Tuning an antibody against a cyanobacterial PRC-barrel protein

A lone tyrosine, the only aromatic residue in the site, sat on a strand between a polar loop and a scattering of aliphatic side chains. It belonged to the target, a PRC-barrel domain-containing protein from Cyanophyceae, and the binder facing it was an antibody Fv. All structures and outcomes here came from comparing computed models, not from measurements.

Target sequence: MFNIGDYVLNQQNGYLGKVIGYGHQLIDNVYTTTLQVLVAENENSQKRELVIEDIISAWTLNVAN

Starting antibody: VH: QVQLVQSGAEVKKPGSSVKVSCKASGGSSNNYVDSWVRQAPGQGLEYLGWIVAVADTAKYNEKFKGRVTITADKSTSTAYMELSSLRSEDTAVYYCARRWAMPTPDNDSIKYWGQGTMVTVSS VL: DVVMTQSPLSLPVTLGQPASISCRSSQSLLLSYDITYLGWFQQRPGQSPRRLIYKASNLDSGVPDRFSGSGSGTDFTLKISRVEAEDVGVYYCMQARKFPHTFGQGTKLEIK

Structure prediction before any mutation:
Amino acid sequence: MFNIGDYVLNQQNGYLGKVIGYGHQLIDNVYTTTLQVLVAENENSQKRELVIEDIISAWTLNVAN
Amino acid sequence: QVQLVQSGAEVKKPGSSVKVSCKASGGSSNNYVDSWVRQAPGQGLEYLGWIVAVADTAKYNEKFKGRVTITADKSTSTAYMELSSLRSEDTAVYYCARRWAMPTPDNDSIKYWGQGTMVTVSS
Amino acid sequence: DVVMTQSPLSLPVTLGQPASISCRSSQSLLLSYDITYLGWFQQRPGQSPRRLIYKASNLDSGVPDRFSGSGSGTDFTLKISRVEAEDVGVYYCMQARKFPHTFGQGTKLEIK
Repeated sequence: MFNIGDYVLNQQNGYLGKVIGYGHQLIDNVYTTTLQVLVAENENSQKRELVIEDIISAWTLNVAN
Repeated sequence: QVQLVQSGAEVKKPGSSVKVSCKASGGSSNNYVDSWVRQAPGQGLEYLGWIVAVADTAKYNEKFKGRVTITADKSTSTAYMELSSLRSEDTAVYYCARRWAMPTPDNDSIKYWGQGTMVTVSS
Repeated sequence: DVVMTQSPLSLPVTLGQPASISCRSSQSLLLSYDITYLGWFQQRPGQSPRRLIYKASNLDSGVPDRFSGSGSGTDFTLKISRVEAEDVGVYYCMQARKFPHTFGQGTKLEIK
């Protein structure tokens, strides 16, 4: 389980980001709960935010640094 | 901008191990994912695994059954791939490749490749 | 593992003519917000692979605009509008949606 603001790593592709919410997607005809992760943040909000959304099991807490 | 320079070719005997290095220059951030890919002579490309340097986290293709280990030394900007219990079918060119760990609209997949390291496994 | 199937595997082309390479994945490569985990790479004889296309359709910097990528979900295409001599080599699609990341078998482009 993840909290808003957690830093997380996607185990499928190595993307890092900050949890901003939970979502859902139809994946292989199954309605699946997902984690919404902000990968890049731009102070000038006119640019599309880079939000990666993937199934919860794809993510792990980022504990290194 | 970023250059990846790999260690030189190696000739190994079956059952031994090899450790290939990949040194990055031109970059100043540890915010990279280093991937390792191999290509047997006359064959296609095969993915071994990756390391996210800032998270010190690696993931390995299960095909290699724990024979592969990927590490990084952030102080020298060098990644390493070690393959143990070598077999003749491990003869290949081994490539390192790099991308940002946090993709942006203009840099979100493997972009930089090393020159390759030939590893020959023979008796 | 996600299986990537390229067609054709051998592609002889006359200089100046178009070329098209197909890549099919066994699973959808689409992620939310229009991110598709599909790249195209060129490997010239004796060289390391070079990225051509990322996110299915985005041309990498320094790649000539005669290259283009299209497709979504499971079916993807790399096109060369006018083949030039320097385009000789092997072309690979690669998925990064699921670990382990996997490549197509390669398509060898030759000038006939």

Binder residues carry HC for heavy chain or LC for light chain, and residues without a prefix are the target's. Numbering is sequential along each chain. Every mutant was built on the incumbent, the best design up to that point.

In the starting model, CDR-H2 lay against Leu9 and Gly14, while CDR-H3 covered Tyr15, Leu16 and Val39. CDR-L3 hydrogen-bonded to the loop at Gln12, and CDR-L1 ran along the strand from Val51 to Asp54.

1. The mutant with HC p.Val52Thr and HC p.Met102Val was predicted to keep the affinity of the starting design. In CDR-H2, the threonine stayed against Leu9 and traded packing on Gly14 and Leu16 for a hydrogen bond to the Gly14 backbone. In CDR-H3, the shorter valine left Leu16 for Val39 and Glu41. These exchanges may have balanced out, and neither mutation was kept.

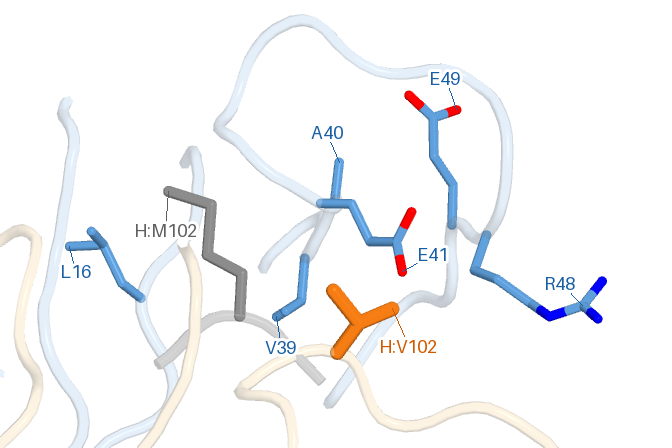
HC p.Met102Val near Leu16, Val39 and Glu41, with the old side chain gray, the new one orange and target residues blue. The close-ups each come from a single predicted structure, whose polar contacts are dashed; some don't hold up in repeat predictions, and the text doesn't count them.

2. Checked in silico, HC p.Met102Gln with LC p.Ser32Thr and LC p.Ala96Asn looked like an upgrade. The CDR-L1 threonine retained the serine's hydrogen bond to the Glu53 backbone and, with one more methyl group, also reached Gln25. The glutamine gave up Leu16 and only brushed Val39 and Ala40, while the asparagine grazed Asn13. HC Lys59 gained a hydrogen bond to Gln11. No single mutation could be credited, and all three entered the new incumbent.

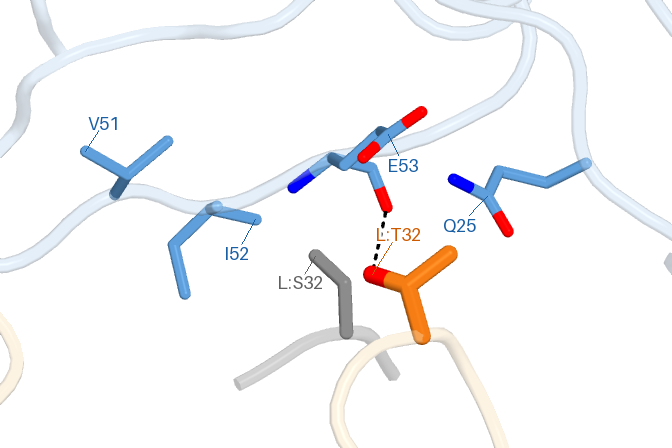
LC p.Ser32Thr beside Gln25 and Glu53.

3. With the incumbent as the baseline, HC p.Pro103Leu plus LC p.Tyr33Lys lowered predicted affinity. The CDR-H3 proline had nestled among Tyr15, Val39, Leu50 and Ile52, whereas leucine met only Val39 and Ala40. The CDR-L1 tyrosine had leaned on Glu53 and hydrogen-bonded to it, but lysine found no lasting partner despite its complementary charge. Either loss could have mattered.

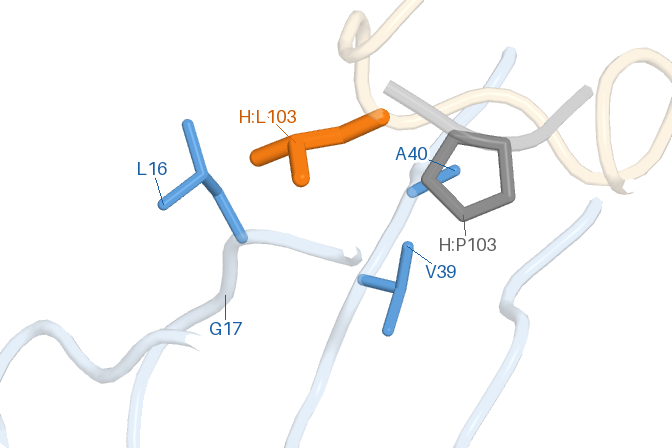
HC p.Pro103Leu near Val39 and Ala40, with the old binder laid onto the new pose.

4. Swapping in HC p.Asp108Asn and LC p.Asn96Arg left a weaker predicted binder. The CDR-L3 arginine lay against Tyr15 and hydrogen-bonded to it, while HC position 108 stayed at that ring's fringe. Elsewhere, the bonds from HC Lys59 to Gln11 and LC Tyr33 to Glu53 disappeared. Fitting a long cation beside Tyr15 perhaps cost more than its contacts returned.

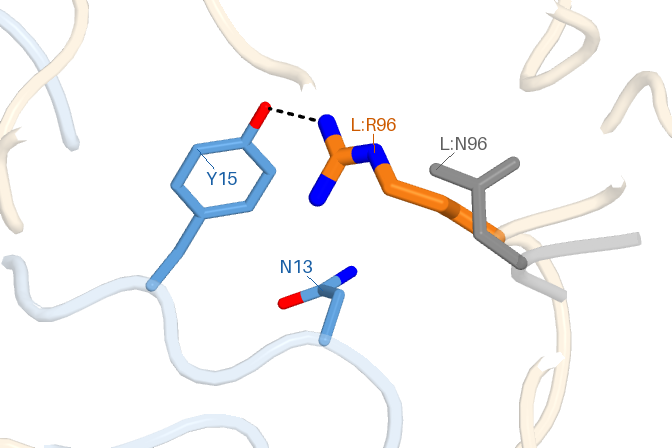
LC p.Asn96Arg with Asn13 and Tyr15.

5. In the mutant with HC p.Ala55Leu and LC p.Phe99Gly, the modelled interaction was greatly weakened. The CDR-L3 phenylalanine had rested on Gln12 and bonded to it through its backbone, while the CDR-H2 alanine had only skimmed Asn62. The mutant could not be placed reliably, so its contacts were unknown. Glycine may have removed packing and loosened the loop, though crowding by leucine was also possible.

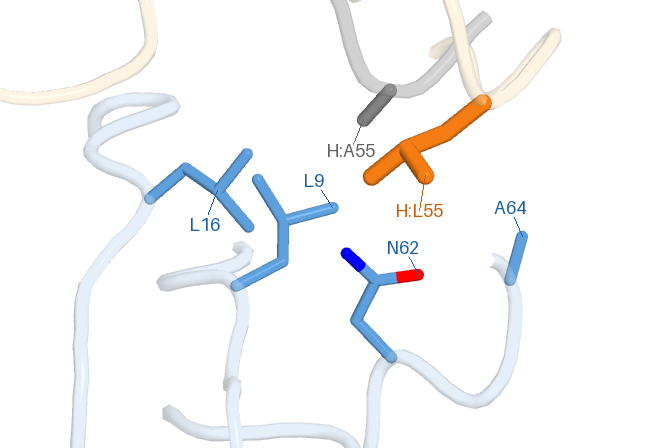
HC p.Ala55Leu near Leu9, Leu16, Asn62 and Ala64.

6. The mutant with LC p.Leu31Gln and LC p.Tyr33Val was predicted to lose affinity. Glutamine surrendered the leucine's hydrophobic contact with Ile27 but hydrogen-bonded to Asp54 and the Glu53 backbone. Valine, short and lacking a hydroxyl, kept none of the tyrosine's hold on Glu53. The new polar bonds, which had to compete with water, apparently did not compensate.

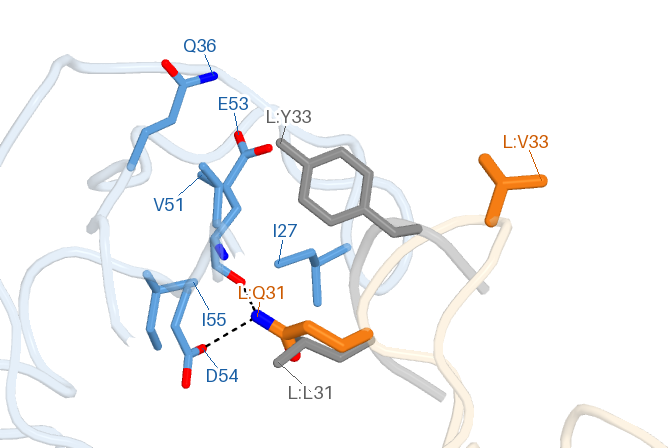
LC p.Leu31Gln and LC p.Tyr33Val facing Ile27, Glu53 and Asp54.

7. On computation, HC p.Val52Trp with LC p.Tyr37Phe and LC p.Lys98Gln looked like a downgrade. Valine had fitted against Leu9 and Gly14, whereas tryptophan spread across Leu9, Leu16 and Thr60 to Asn62. The phenylalanine met Asn13 and Tyr15, and the glutamine remained marginal at Gln12. The pose shifted, parting HC Thr57 from Leu9 and HC Arg99 from Tyr15, which suggested that the indole was too bulky for the original fit.

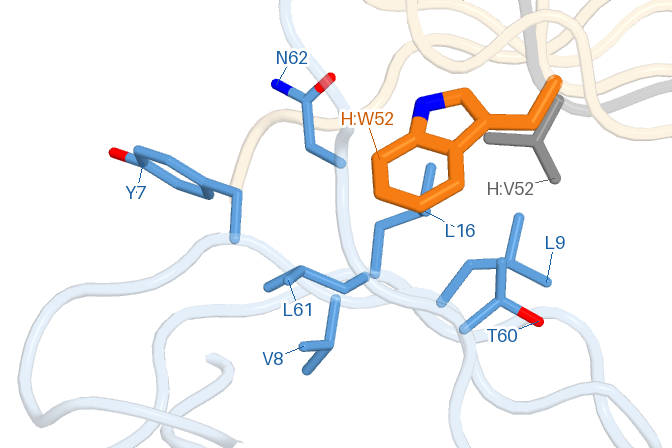
HC p.Val52Trp among Leu9, Leu16 and Thr60 to Asn62, with the old binder laid onto the new pose.

8. Relative to the incumbent, HC p.Trp100Pro plus LC p.Tyr37Phe held predicted affinity at baseline. Neither residue at HC position 100 engaged the target steadily. The phenylalanine settled against Tyr15, where the tyrosine had only brushed Ile52, and LC Lys98 gained a salt bridge to Asp28. The incumbent stayed, but the tie made this phenylalanine a less likely cause of the previous decline.

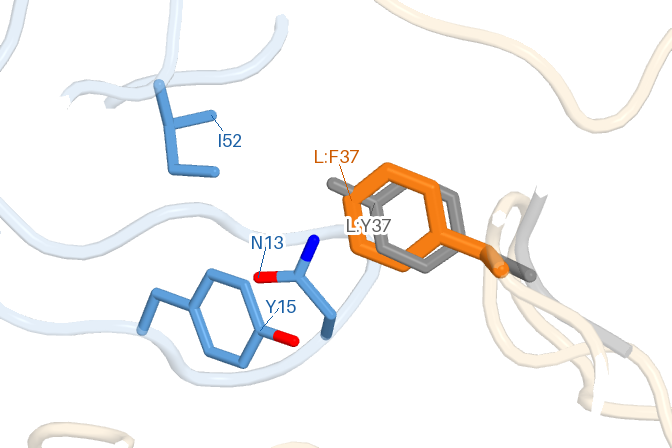
LC p.Tyr37Phe beside Asn13, Tyr15 and Ile52.

9. With HC p.Ile110Ser and LC p.Tyr33Phe swapped in, the binder ended up weaker in the prediction. Lacking the hydroxyl, phenylalanine could not hydrogen-bond to Glu53 and rested on Val51 instead. HC position 110 had no stable target contact before or after, but serine there may have altered the support for CDR-H3. That loop gained contacts with Leu16 and Val39 without rescuing the mutant.

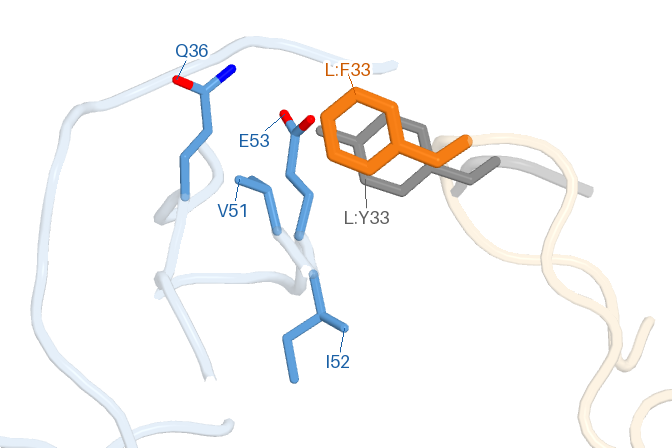
LC p.Tyr33Phe next to Val51 and Glu53.

10. In the mutant with HC p.Asn31Asp and HC p.Pro105Ala, the predicted interaction was strengthened. Neither position, in CDR-H1 and CDR-H3 respectively, touched the target consistently before or after. LC His101 picked up Asn13, and HC Lys59 lost its hydrogen bond to Gln11, so that bond seemed dispensable. The contacts did not explain the gain. Both mutations were carried forward.

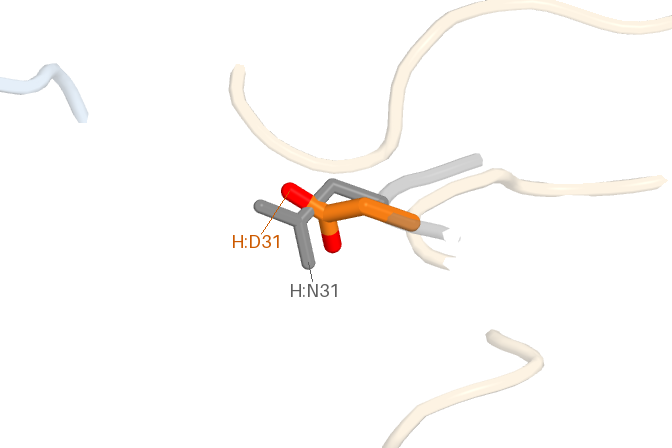
HC p.Asn31Asp, with no target residue close enough to draw.

11. The mutant with HC p.Pro103Val, HC p.Thr104Arg and LC p.Tyr33His was expected to lose affinity. Valine preserved the proline's contacts with Tyr15 and Val39, but arginine lost the threonine's faint touch on Ala40 and Leu50. Histidine reproduced neither the tyrosine's packing on Val51 and Glu53 nor its hydrogen bond, a plausible source of the decline. LC Arg97 also switched its salt bridge from Asp28 to Asp54.

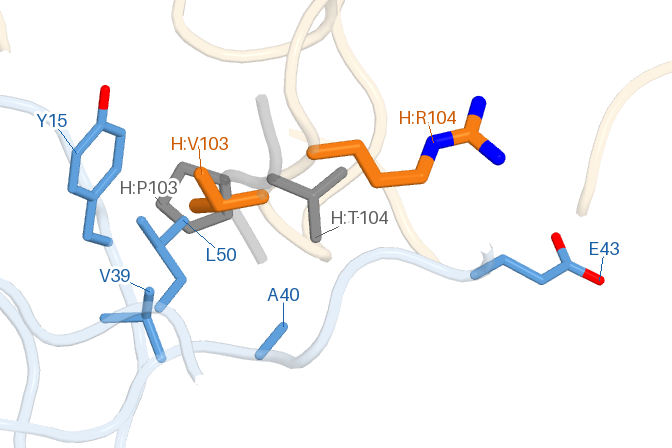
HC p.Pro103Val and HC p.Thr104Arg near Tyr15, Val39, Ala40 and Leu50.

12. Checked in silico, HC p.Val33Gly with HC p.Pro103Leu and HC p.Asp108Pro looked like a severe downgrade. Glycine lost a light touch on Gly14, and leucine abandoned Tyr15 and Val39 for Leu16. The new proline pressed against Asn13 and Tyr15 but lacked the aspartate's backbone hydrogen bond to Tyr15, consistent with proline having no amide hydrogen. The pose shifted, perhaps because all three mutations changed backbone flexibility.

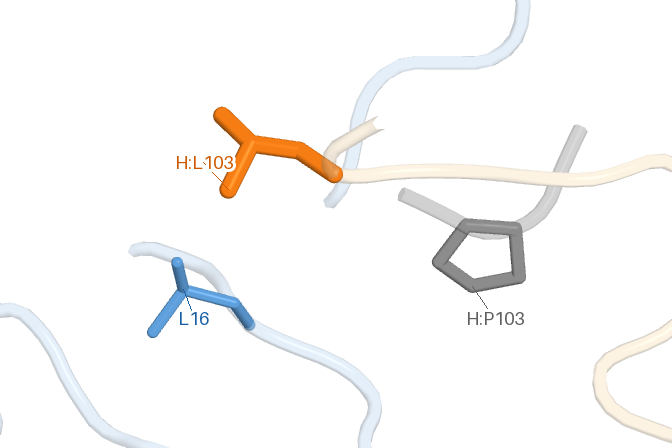
HC p.Pro103Leu beside Leu16, with the old binder laid onto the new pose.

13. Against the incumbent, HC p.Arg99Ser plus HC p.Ser109Gly raised predicted affinity. The new serine gave up the arginine's contacts with Asn13 and Tyr15. Glycine, at a previously idle position, took over the backbone hydrogen bond to Tyr15 from HC Asp108. HC Trp50 and HC Lys59 gained bonds to the backbones of Gln12 and Gln11, respectively, and HC Val33 closed on Gly14. Smaller residues at the base of CDR-H3 may have let the target settle closer. This mutant became the incumbent.

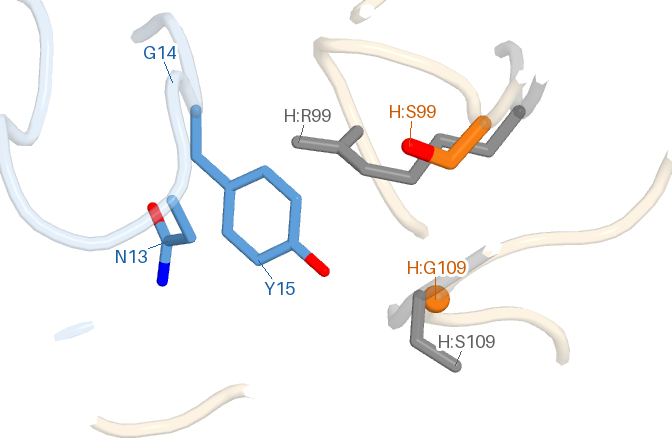
HC p.Arg99Ser and HC p.Ser109Gly around Asn13, Gly14 and Tyr15.

14. Swapping in HC p.Ala55Lys, HC p.Ala101Met and HC p.Gln102Trp produced a far weaker predicted binder. All three larger side chains converged on Leu16, and the backbone-to-backbone hydrogen bond between HC Ala101 and Leu16 vanished. LC Thr32 and LC Tyr33 lost their bonds to Glu53, and HC Asp31 came near the like-charged Glu43. Crowding around Leu16 probably disturbed the wider interface.

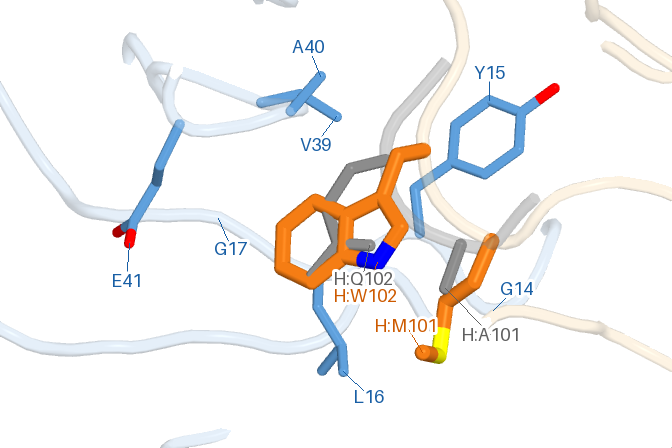
HC p.Gln102Trp and HC p.Ala101Met near Leu16, Val39 and Ala40.

15. In the mutant with HC p.Pro103Leu and LC p.Thr32Pro, the modelled interaction was preserved. This time leucine stayed on Tyr15 and Leu50, exchanging Val39 for Ile52. The CDR-L1 proline added Ile27, although the hydrogen bonds from LC positions 32 and 33 to Glu53 were lost. Extra packing on Ile52 by LC Tyr33 and LC Ile35 may have helped cover the cost. The incumbent remained.

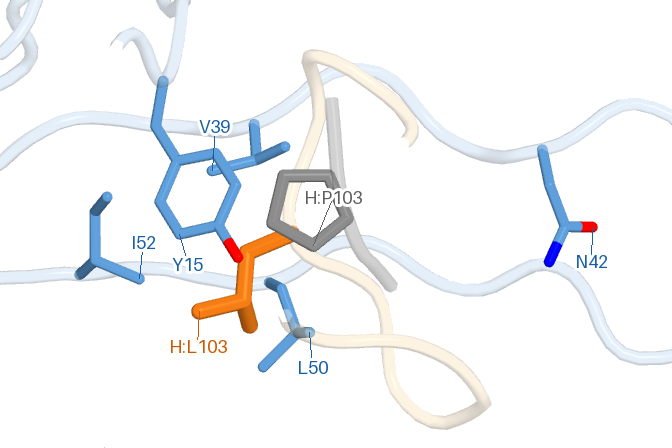
HC p.Pro103Leu among Tyr15, Val39, Leu50 and Ile52.

16. The mutant with HC p.Thr104Ser and HC p.Asp106Pro was predicted to lose a great deal of affinity. The threonine had only grazed Arg48 and Leu50, and neither the aspartate nor the replacements held the target steadily. Yet LC Arg97 and LC Lys98 both lost their salt bridges to Asp28. Local contacts did not explain so large a drop, though proline might have reshaped CDR-H3. Neither mutation was kept.

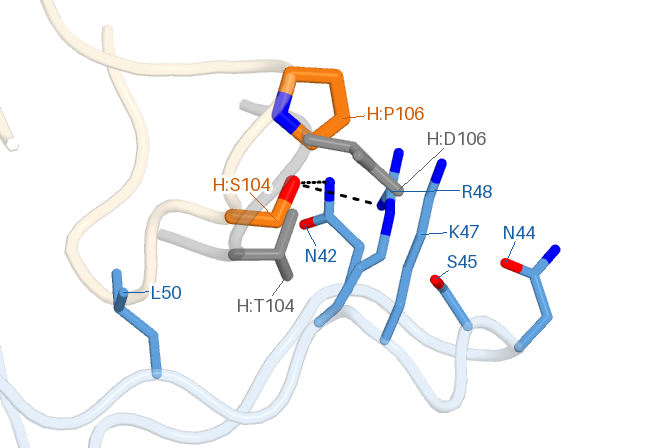
HC p.Thr104Ser and HC p.Asp106Pro near Arg48 and Leu50.

The best design overall was mutant 13, predicted to bind far better than the start. It carried HC p.Asn31Asp, HC p.Arg99Ser, HC p.Met102Gln, HC p.Pro105Ala and HC p.Ser109Gly, along with LC p.Ser32Thr and LC p.Ala96Asn.

Final antibody: VH: QVQLVQSGAEVKKPGSSVKVSCKASGGSSNDYVDSWVRQAPGQGLEYLGWIVAVADTAKYNEKFKGRVTITADKSTSTAYMELSSLRSEDTAVYYCARSWAQPTADNDGIKYWGQGTMVTVSS VL: DVVMTQSPLSLPVTLGQPASISCRSSQSLLLTYDITYLGWFQQRPGQSPRRLIYKASNLDSGVPDRFSGSGSGTDFTLKISRVEAEDVGVYYCMQNRKFPHTFGQGTKLEIK

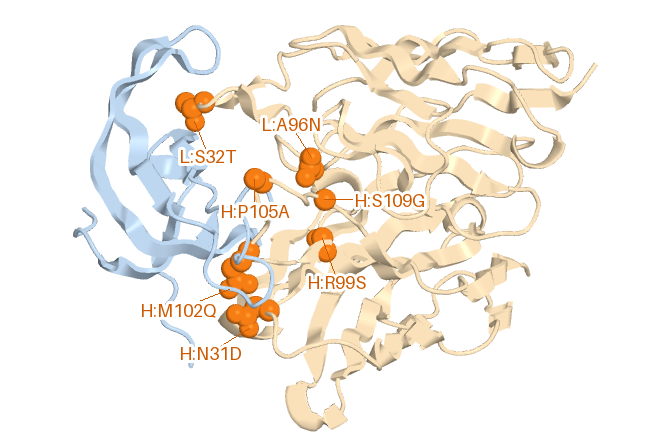
The whole final complex, with the target pale blue, the binder pale orange and side chains that differ from the start as orange spheres.

Against this target, the predictions favored surrounding Tyr15 with compact partners. In the confidently modelled final interface, HC Asp108, LC Asn96 and the backbone of HC Gly109 hydrogen-bonded to it, while HC Pro103 supplied a nonpolar surface for Tyr15, Val39 and Leu50. Small residues at HC positions 99 and 109 were favored as a pair. The stretch from Leu9 to Leu16 suited aromatic packing and backbone hydrogen bonds, with HC Trp50, LC Phe99 and LC His101 around Gln12, and the modest HC Val52 and HC Ala101 beside Leu16.

On the acidic side, the favored design set LC Thr32 and LC Tyr33 against Glu53, the hydrophobic LC Leu31 against Ile27, and the positive LC Arg97 and LC Lys98 against Asp28. Every mutant that replaced LC Tyr33 fared worse, although each carried other mutations, and one tie suggested that its hydrogen bond could be spared. With the same caution about combined mutations, the predictions disfavored bulk around Leu16, glycine in place of LC Phe99, and new prolines at HC positions 106 and 108.